# Minibinder against a C40 family peptidase: notes on the interface

The most distinctive residue of this site was an arginine: a positive charge in a loop, beside a proline, at the edge of a largely greasy surface. The target was a C40 family peptidase from Promicromonosporaceae, and the binder was a 94-residue minibinder built from helices. All structures and binding outcomes here came from computer prediction; nothing was tested in an assay.

Target sequence: MPYVFGSSNPAVGLDCSGLVVHVFRHLGVSLPHQSTRIRDSARTVRISRSEARPGDIIWSPGHVSIYLGGGRQIEATRPGGWRVRTANIWQSNPMFLRVV

Starting binder sequence: MRLSDLSADNLKSMLRDLLEVMRESGESDDDLAAFVKSDDYSQAALIAFARRFSGKAERLMERMYEYMERRGDSAYISEKYAAVMVFLSIAADQ

The arginine is the target's Arg53, next to Pro54. Beyond it lay a target helix offering Leu19, His22, Val23, Phe24, His26 and Leu27, and strands carrying Ile66, Leu68, Ile74 and Val84. In the starting model, binder helix 5 covered most of this surface, with Asp93 near its end forming a salt bridge with Arg53. Helix 4 reached the strands through Glu58, Tyr65 and Glu69. The N-terminal loop and helix 1 sat near Leu27 and His26. This design was the first template.

## Helix 5 and helix 4 across the strands

Comment attached to Ala75Glu plus Glu79Leu: the pair seemed not to matter for predicted binding, and the template stayed as it was. Both positions are on helix 5. Ala75 had touched the target's Trp82, while Glu75 sat against the target's Met1 and Pro10. Glu79 had rested on His22; Leu79 kept that contact and added Leu14 and Leu19. The extra greasy contact suited leucine, but it brought no predicted gain.

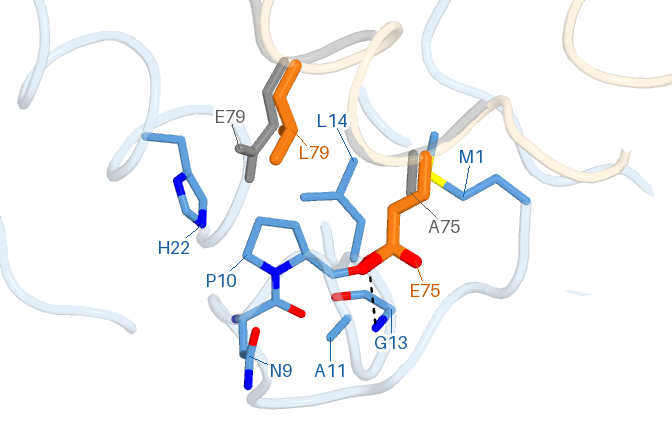
Close-up of Glu79Leu and Ala75Glu, with old side chains in gray, new ones in orange and target residues including Met1, Pro10, Leu14 and His22 in blue. Here and below, any dashes link polar atoms that lie close in one sampled model; the discussion ignores those that don't recur across predictions.

Looked at Glu58Phe with Met85Phe. Predicted call: reduced binding, so the template was kept. On helix 4, Glu58 had paired with the target's Arg72 and hydrogen-bonded to Thr86; Phe58 only packed against Leu68 and Thr86. On helix 5, residue 85 held its contact with Ile74. Phenylalanine carries no charge to offer Arg72, which may explain the loss, though the two edits were not separated.

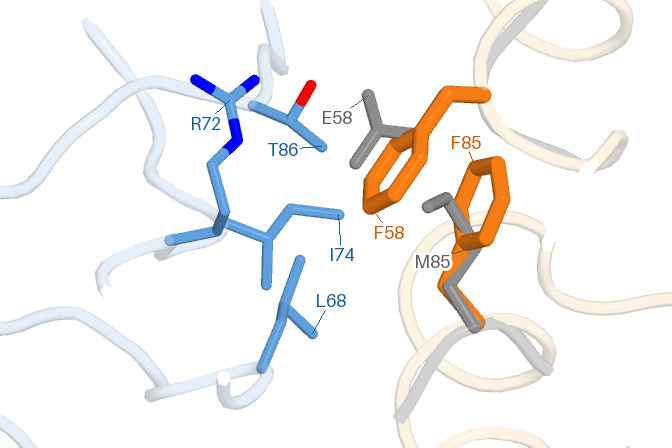
Close-up of Glu58Phe and Met85Phe, with the target's Leu68, Arg72, Ile74 and Thr86.

Introducing Glu27Ile and Tyr65Ile into the binder increased its predicted affinity for the target, and both edits went into the template. Residue 27, in a loop, had no steady target contact before or after. On helix 4, the side chain of Tyr65 had hydrogen-bonded to the backbone of Trp82 and packed against Arg83; Ile65 touched Thr86 instead. The binder also shifted, losing the Glu58–Arg72 salt bridge and the Asn10 hydrogen bond to the backbone of His26. The contacts alone do not explain the improvement.

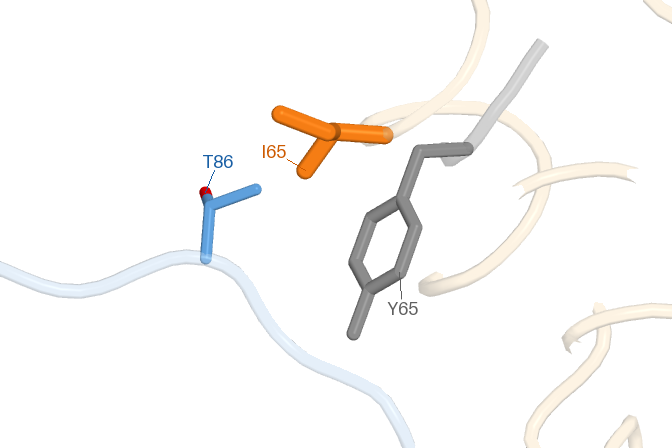
Close-up of Tyr65Ile near the target's Thr86, with the old binder laid onto the new pose.

## Helix 1 and the Arg53 loop

Swapped into the template, Asn10Arg and Asp93Gln together impaired predicted binding, and neither was kept. On helix 1, Asn10 had made only loose contact around His26, Leu27 and Gly28. The side chain of Arg10 hydrogen-bonded to the backbone of His26 and lay against Leu27. At the far end of helix 5, Gln93 still touched Pro54 but could not form the salt bridge that Asp93 had made with Arg53. That lost charge pairing is a plausible cost, but Asn10Arg may have contributed.

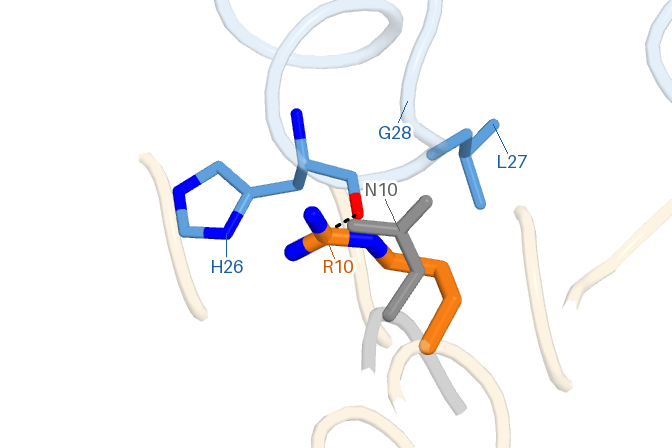
Close-up of Asn10Arg, with the target's His26, Leu27 and Gly28.

The predicted effect of Lys12Arg, Ser78Leu and Ser89Asn on binding was positive, and all three edits joined the template. Residue 12, on helix 1, had no steady target contact in either form, and on helix 5 residue 78 stayed against Val84. The largest change was at 89, also on helix 5. Ser89 had only touched Leu68. The side chain of Asn89 hydrogen-bonded to Arg53, Asp56 and the backbone of Pro54, while its own backbone hydrogen-bonded to Arg53. A polar amide suits such a polar edge, a likely reason for the gain, although the binder also shifted and three edits came together.

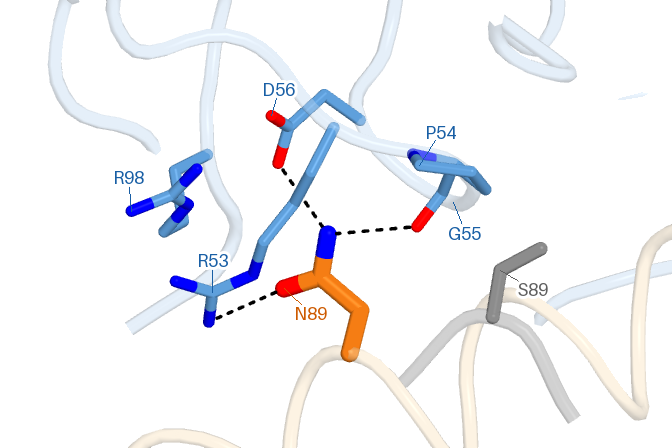
Close-up of Ser89Asn with the target's Arg53, Pro54, Gly55, Asp56 and Arg98, the old binder laid onto the new pose.

## The N-terminal loop and the start of helix 5

Comment attached to Leu6Phe, Ala75Pro and Leu78Val: the set seemed to hurt predicted binding, and the template was unchanged. Each edited residue kept its old partner: Phe6, in the N-terminal loop, stayed on Leu27, Pro75 on the target's Met1, and Val78 on Val84. The binder shifted, however, and lost the backbone hydrogen bond between Ser7 and Leu27. The local contacts do not show which edit was responsible.

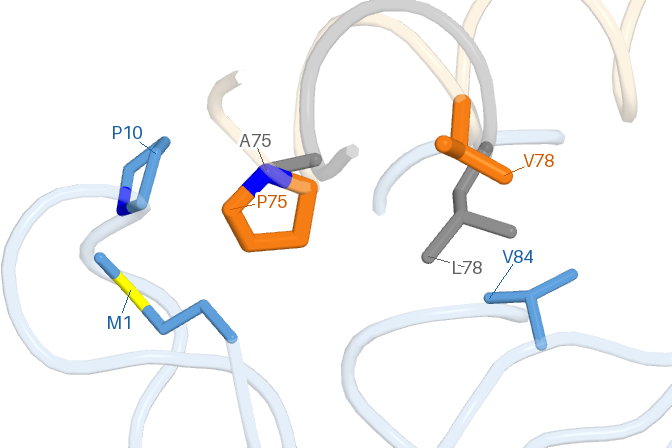
Close-up of Leu78Val and Ala75Pro with the target's Met1, Pro10 and Val84, the old binder laid onto the new pose.

## Helix 5 between Pro54 and His26

Looked at Met85Ala, Ala92Arg and Asp93Ser. Predicted call: no real change, and the template stayed. All three sit on helix 5. Ala85 still touched Pro54. Arg92 brought a second positive charge close to Arg53, and Ser93 gave up the salt bridge with it. That should have been unfavorable, yet the prediction held level. Asn89, still in place beside Arg53, may have compensated.

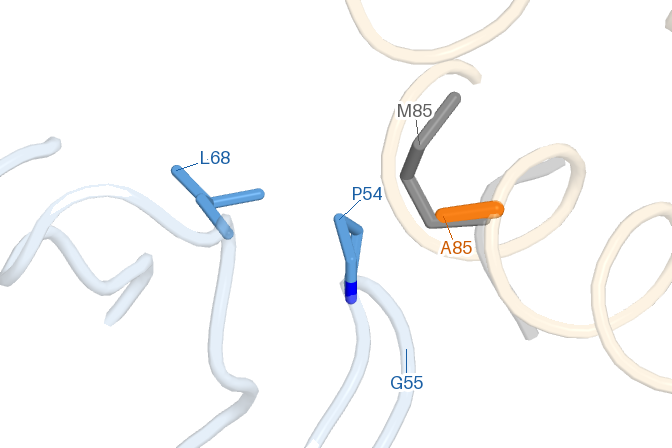
Close-up of Met85Ala, with the target's Pro54, Gly55 and Leu68.

Introducing Arg71Asn and Ala83Arg left the binder's predicted affinity about the same, so the template was not replaced. Residue 71, on helix 4, had no steady contact in either form. On helix 5, Ala83 had touched His26; the longer Arg83 reached Val23 as well. Meanwhile, the hydrogen bonds from Ser7 and Asn10 to the target helix disappeared. Gains and losses may simply have offset each other.

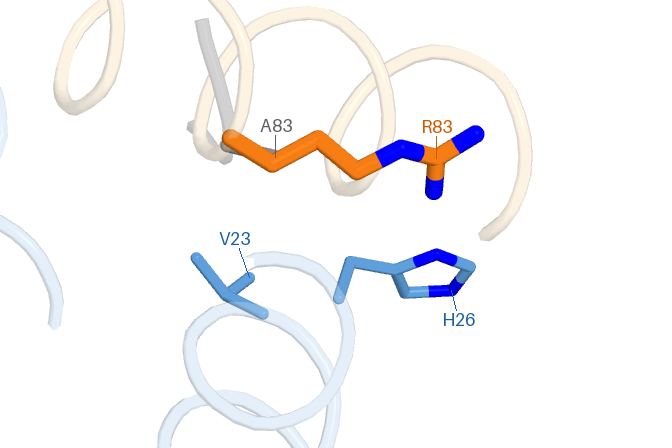
Close-up of Ala83Arg, with the target's Val23 and His26.

Swapped into the template, Ala83Val, Met85Phe and Asp93Asn did not noticeably alter predicted binding, and none was carried forward. Val83 touched Val23 and His26, and Phe85 added Leu68 to the existing contact with Pro54. Asn93 lost the salt bridge with Arg53 and sat loosely near Arg98, while Glu58 on helix 4 now paired with Arg53. That replacement charge pairing may have helped keep the result level.

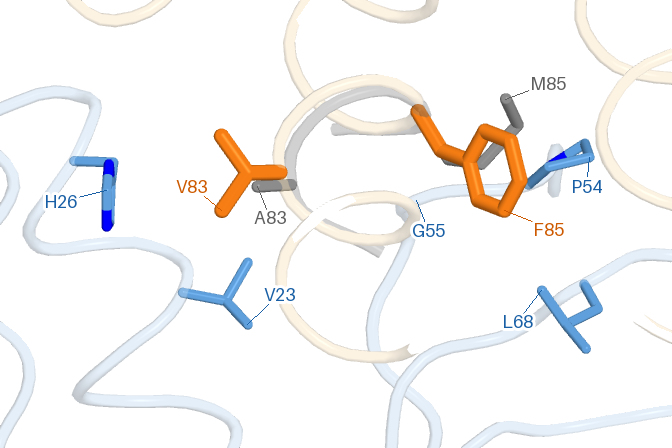
Close-up of Met85Phe and Ala83Val, with the target's Val23, His26, Pro54, Gly55 and Leu68.

## The binder's first residue and position 75

The predicted effect of Met1Phe, Phe87Leu and Ala92Leu on binding was strongly negative, and the template was retained. In the N-terminal loop, Phe1 kept the contacts of Met1 with Val29 and Val100 and added Val99. On helix 5, Leu87 packed on Leu27, where Phe87 had been only marginal, and Leu92 lay against Arg53. Contacts between Met14 and His26, and between Tyr81 and Leu68, were lost. More contact at the edited positions came with a much poorer prediction, and the contacts do not explain why.

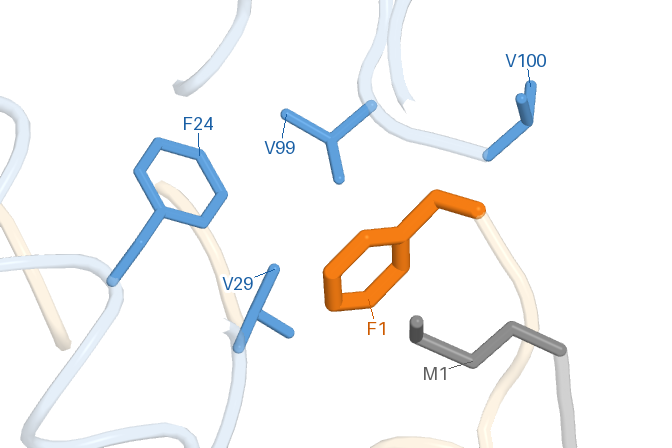
Close-up of Met1Phe with the target's Phe24, Val29, Val99 and Val100, the old binder laid onto the new pose.

Comment attached to Ala75Glu with Ala83Arg: the pair seemed not to matter for predicted binding, and the template was left alone. Near the start of helix 5, Ala75 had touched the target's Met1. Glu75 instead lay against Arg83 and Val84, its side chain hydrogen-bonding to the backbone of Val84. The binder's Arg83 again covered Val23 and His26. A negative side chain is a sensible neighbor for the target's Arg83, but the Ser7 and Asn10 hydrogen bonds were lost.

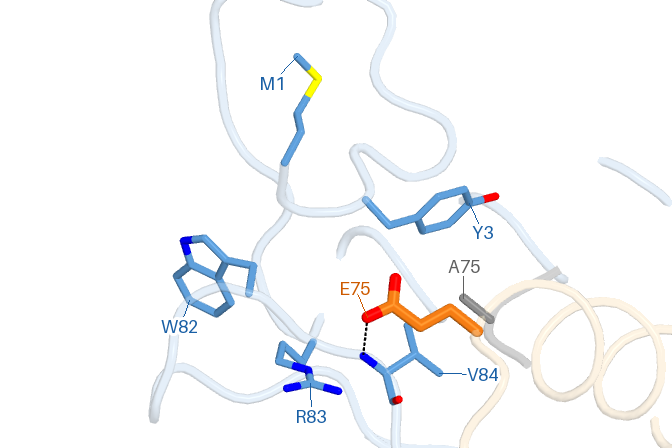
Close-up of Ala75Glu, with the target's Met1, Tyr3, Trp82, Arg83 and Val84.

Looked at Ala75Arg with Met85Phe. Predicted call: much reduced binding, with no change to the template. Arg75 came near Pro10, Leu14, Gly80 and Gly81 without settling on any of them. Phe85 exchanged Pro54 for Leu68, and the binder shifted. A long charged side chain without a firm partner is a plausible problem. Met85Phe had been tolerated in another combination, which points toward Ala75Arg without proving it.

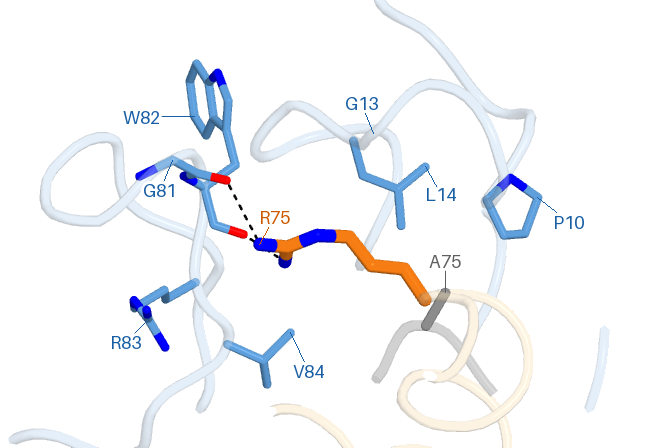
Close-up of Ala75Arg with target residues including Pro10, Leu14, Gly81, Arg83 and Val84, the old binder laid onto the new pose.

Introducing Met14Ala and Ala83Arg left predicted affinity for the target roughly unchanged, and the template stood. On helix 1, Met14 had packed on His26 and Leu27; the much smaller Ala14 made only slight contact with Leu27. Across from it, Arg83 touched Val23 and His26 and hydrogen-bonded to His26. That new contact may have made up for the lost methionine.

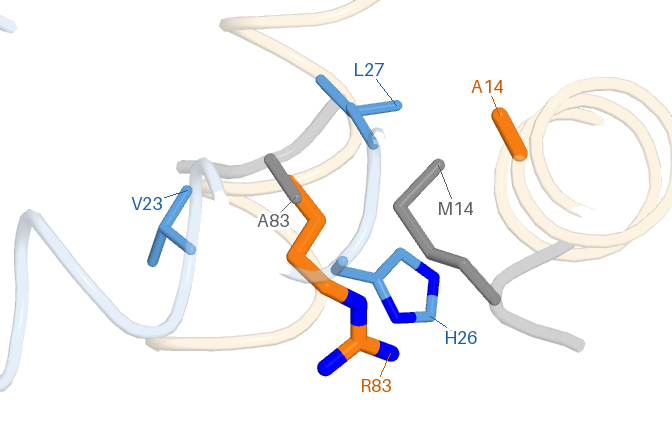
Close-up of Ala83Arg and Met14Ala, with the target's Val23, His26 and Leu27.

## The center of helix 5 and back to Arg53

Swapped into the template, Glu79Asp and Val86Leu sharply impaired predicted binding, and both were dropped. Both sit on helix 5. Glu79 had hydrogen-bonded to His22 and His26; the shorter Asp79 kept only the bond to His26. Leu86 retained the contacts of Val86 with Phe24, Leu27 and Gly55 and added Ile66. The binder shifted as well. Leucine's extra bulk in an already occupied spot is one possible reason, but the pair was not separated.

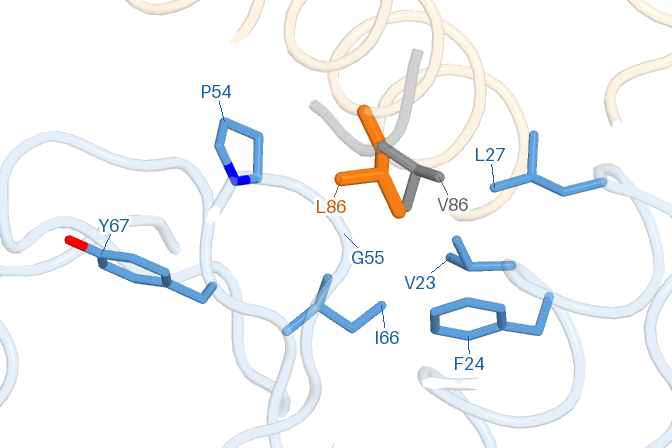
Close-up of Val86Leu with target residues including Phe24, Leu27, Gly55 and Ile66, the old binder laid onto the new pose.

The predicted effect of Ile65Tyr, Leu78Ser and Asn89Ser on binding was negative, and the template was kept. Tyr65 touched Arg85, where Ile65 had no steady contact, and Ser78 remained on Val84 while also reaching the target's Met1. Ser89 lost every hydrogen bond that Asn89 had made around Arg53 and fell back to touching Leu68. Losing that polar network is the likeliest reason, though the other two edits and a shift in pose also played into the result.

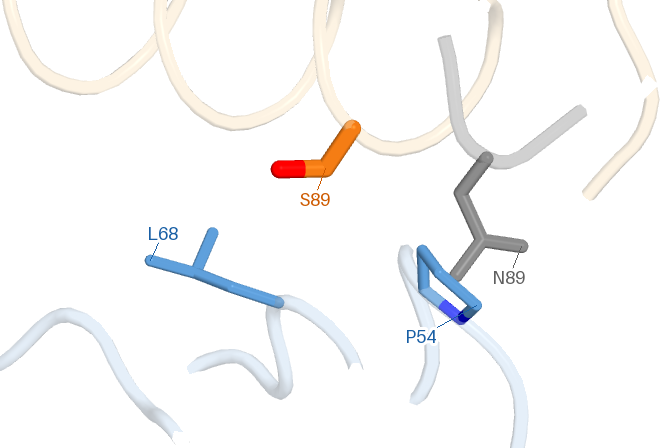
Close-up of Asn89Ser with the target's Pro54 and Leu68, the old binder laid onto the new pose.

Comment attached to Ala83Arg with Asp93Gln: predicted binding seemed about the same, so the template was not updated. Arg83 covered Val23 and His26 once more. Gln93 gave up the salt bridge with Arg53 and packed on Arg98 instead. With Asn89 still present, the loss of that charge pair may have mattered less.

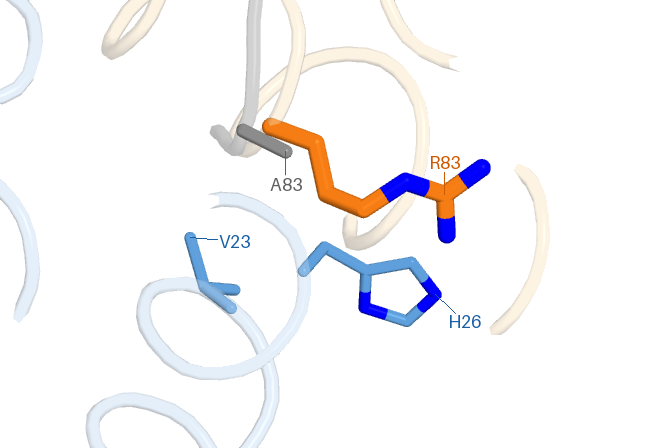
Close-up of Ala83Arg, with the target's Val23 and His26.

Looked at Ala75Glu with Glu79Ile. Predicted call: little or no effect, and the template remained. Glu75 formed a salt bridge with the target's Arg83 and hydrogen-bonded through its side chain to the backbone of Val84. Ile79 lost the hydrogen bonds to His22 and His26 but packed on Leu19, His22 and Val84, while Lys80 gained a hydrogen bond to His26. Greasy contact probably substituted for polar contact at 79.

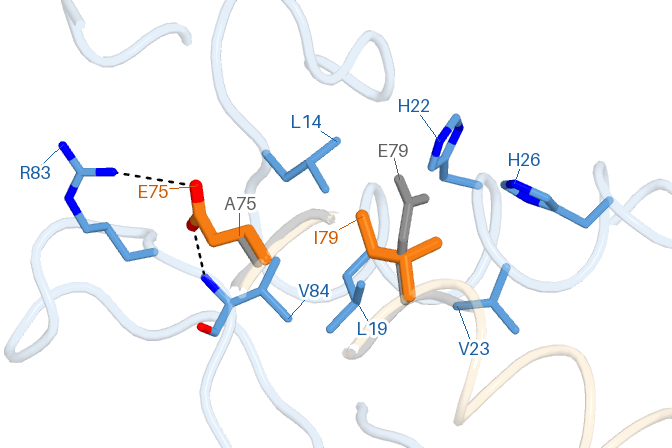
Close-up of Glu79Ile and Ala75Glu, with target residues including Leu19, His22, Arg83 and Val84.

Introducing Leu6Phe and Lys80Arg greatly decreased the binder's predicted affinity for the target, and the template was kept. Phe6 still packed on Leu27, but Arg80, on helix 5, lost the contact Lys80 had made with His26. The binder shifted, and the hydrogen bonds from Ser7, Asn10 and the backbone of Asn89 were lost. Arginine keeps lysine's charge, so charge alone does not explain the drop.

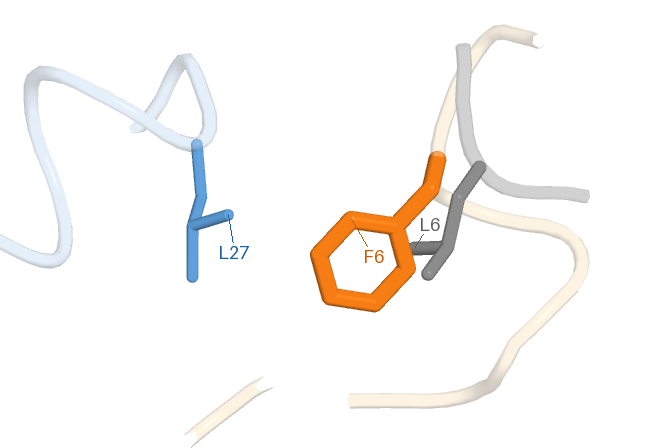
Close-up of Leu6Phe with the target's Leu27, the old binder laid onto the new pose.

## The best design

The best predicted design was the template that had stood since Ser89Asn was adopted. It differed from the start by Lys12Arg, Glu27Ile, Tyr65Ile, Ser78Leu and Ser89Asn, and was predicted to bind better than the start.

Final binder sequence: MRLSDLSADNLRSMLRDLLEVMRESGISDDDLAAFVKSDDYSQAALIAFARRFSGKAERLMERMIEYMERRGDSAYILEKYAAVMVFLNIAADQ

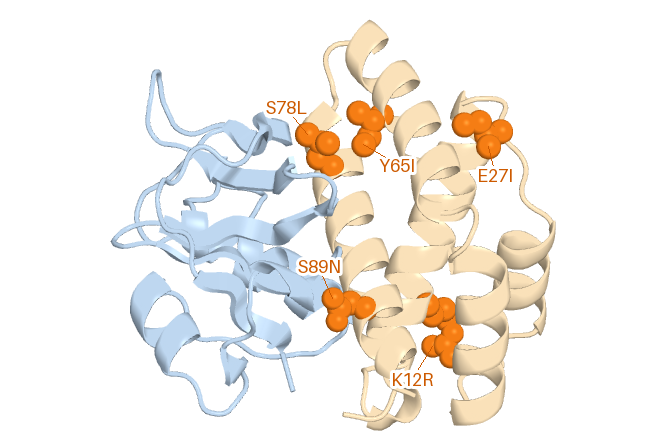
The whole final complex, with the target in pale blue, the binder in pale orange and the side chains that differ from the start as orange spheres.

## What this target wants from a binder

The predictions favored a polar, hydrogen-bonding side chain at 89, facing Arg53, Asp56 and the backbone of Pro54. Asparagine arrived with a gain, and its replacement by serine came with a loss, though other edits were present both times. Asp93 added a salt bridge to Arg53, but with Asn89 in place serine, asparagine and glutamine at 93 were all tolerated in combination.

Along the greasy part of helix 5, the safest choice was to keep Val86 on Phe24 and Leu27, since leucine there came with a large loss. Position 79 accepted leucine or isoleucine as readily as glutamate, and 83 accepted valine or arginine beside Val23 and His26. Position 75 suited alanine or glutamate near the target's Arg83; arginine and proline appeared only in weaker combinations. At 65, isoleucine was favored over tyrosine, again with other edits present.

At the N-terminal end, the predictions favored keeping Leu6 on Leu27, as phenylalanine appeared in two losing combinations. Met1, Phe87 and Lys80 also looked best left alone, although none was tested by itself. The broader caution was that added contact did not guarantee a better prediction: several edits enlarged the local contact while the design as a whole fared worse.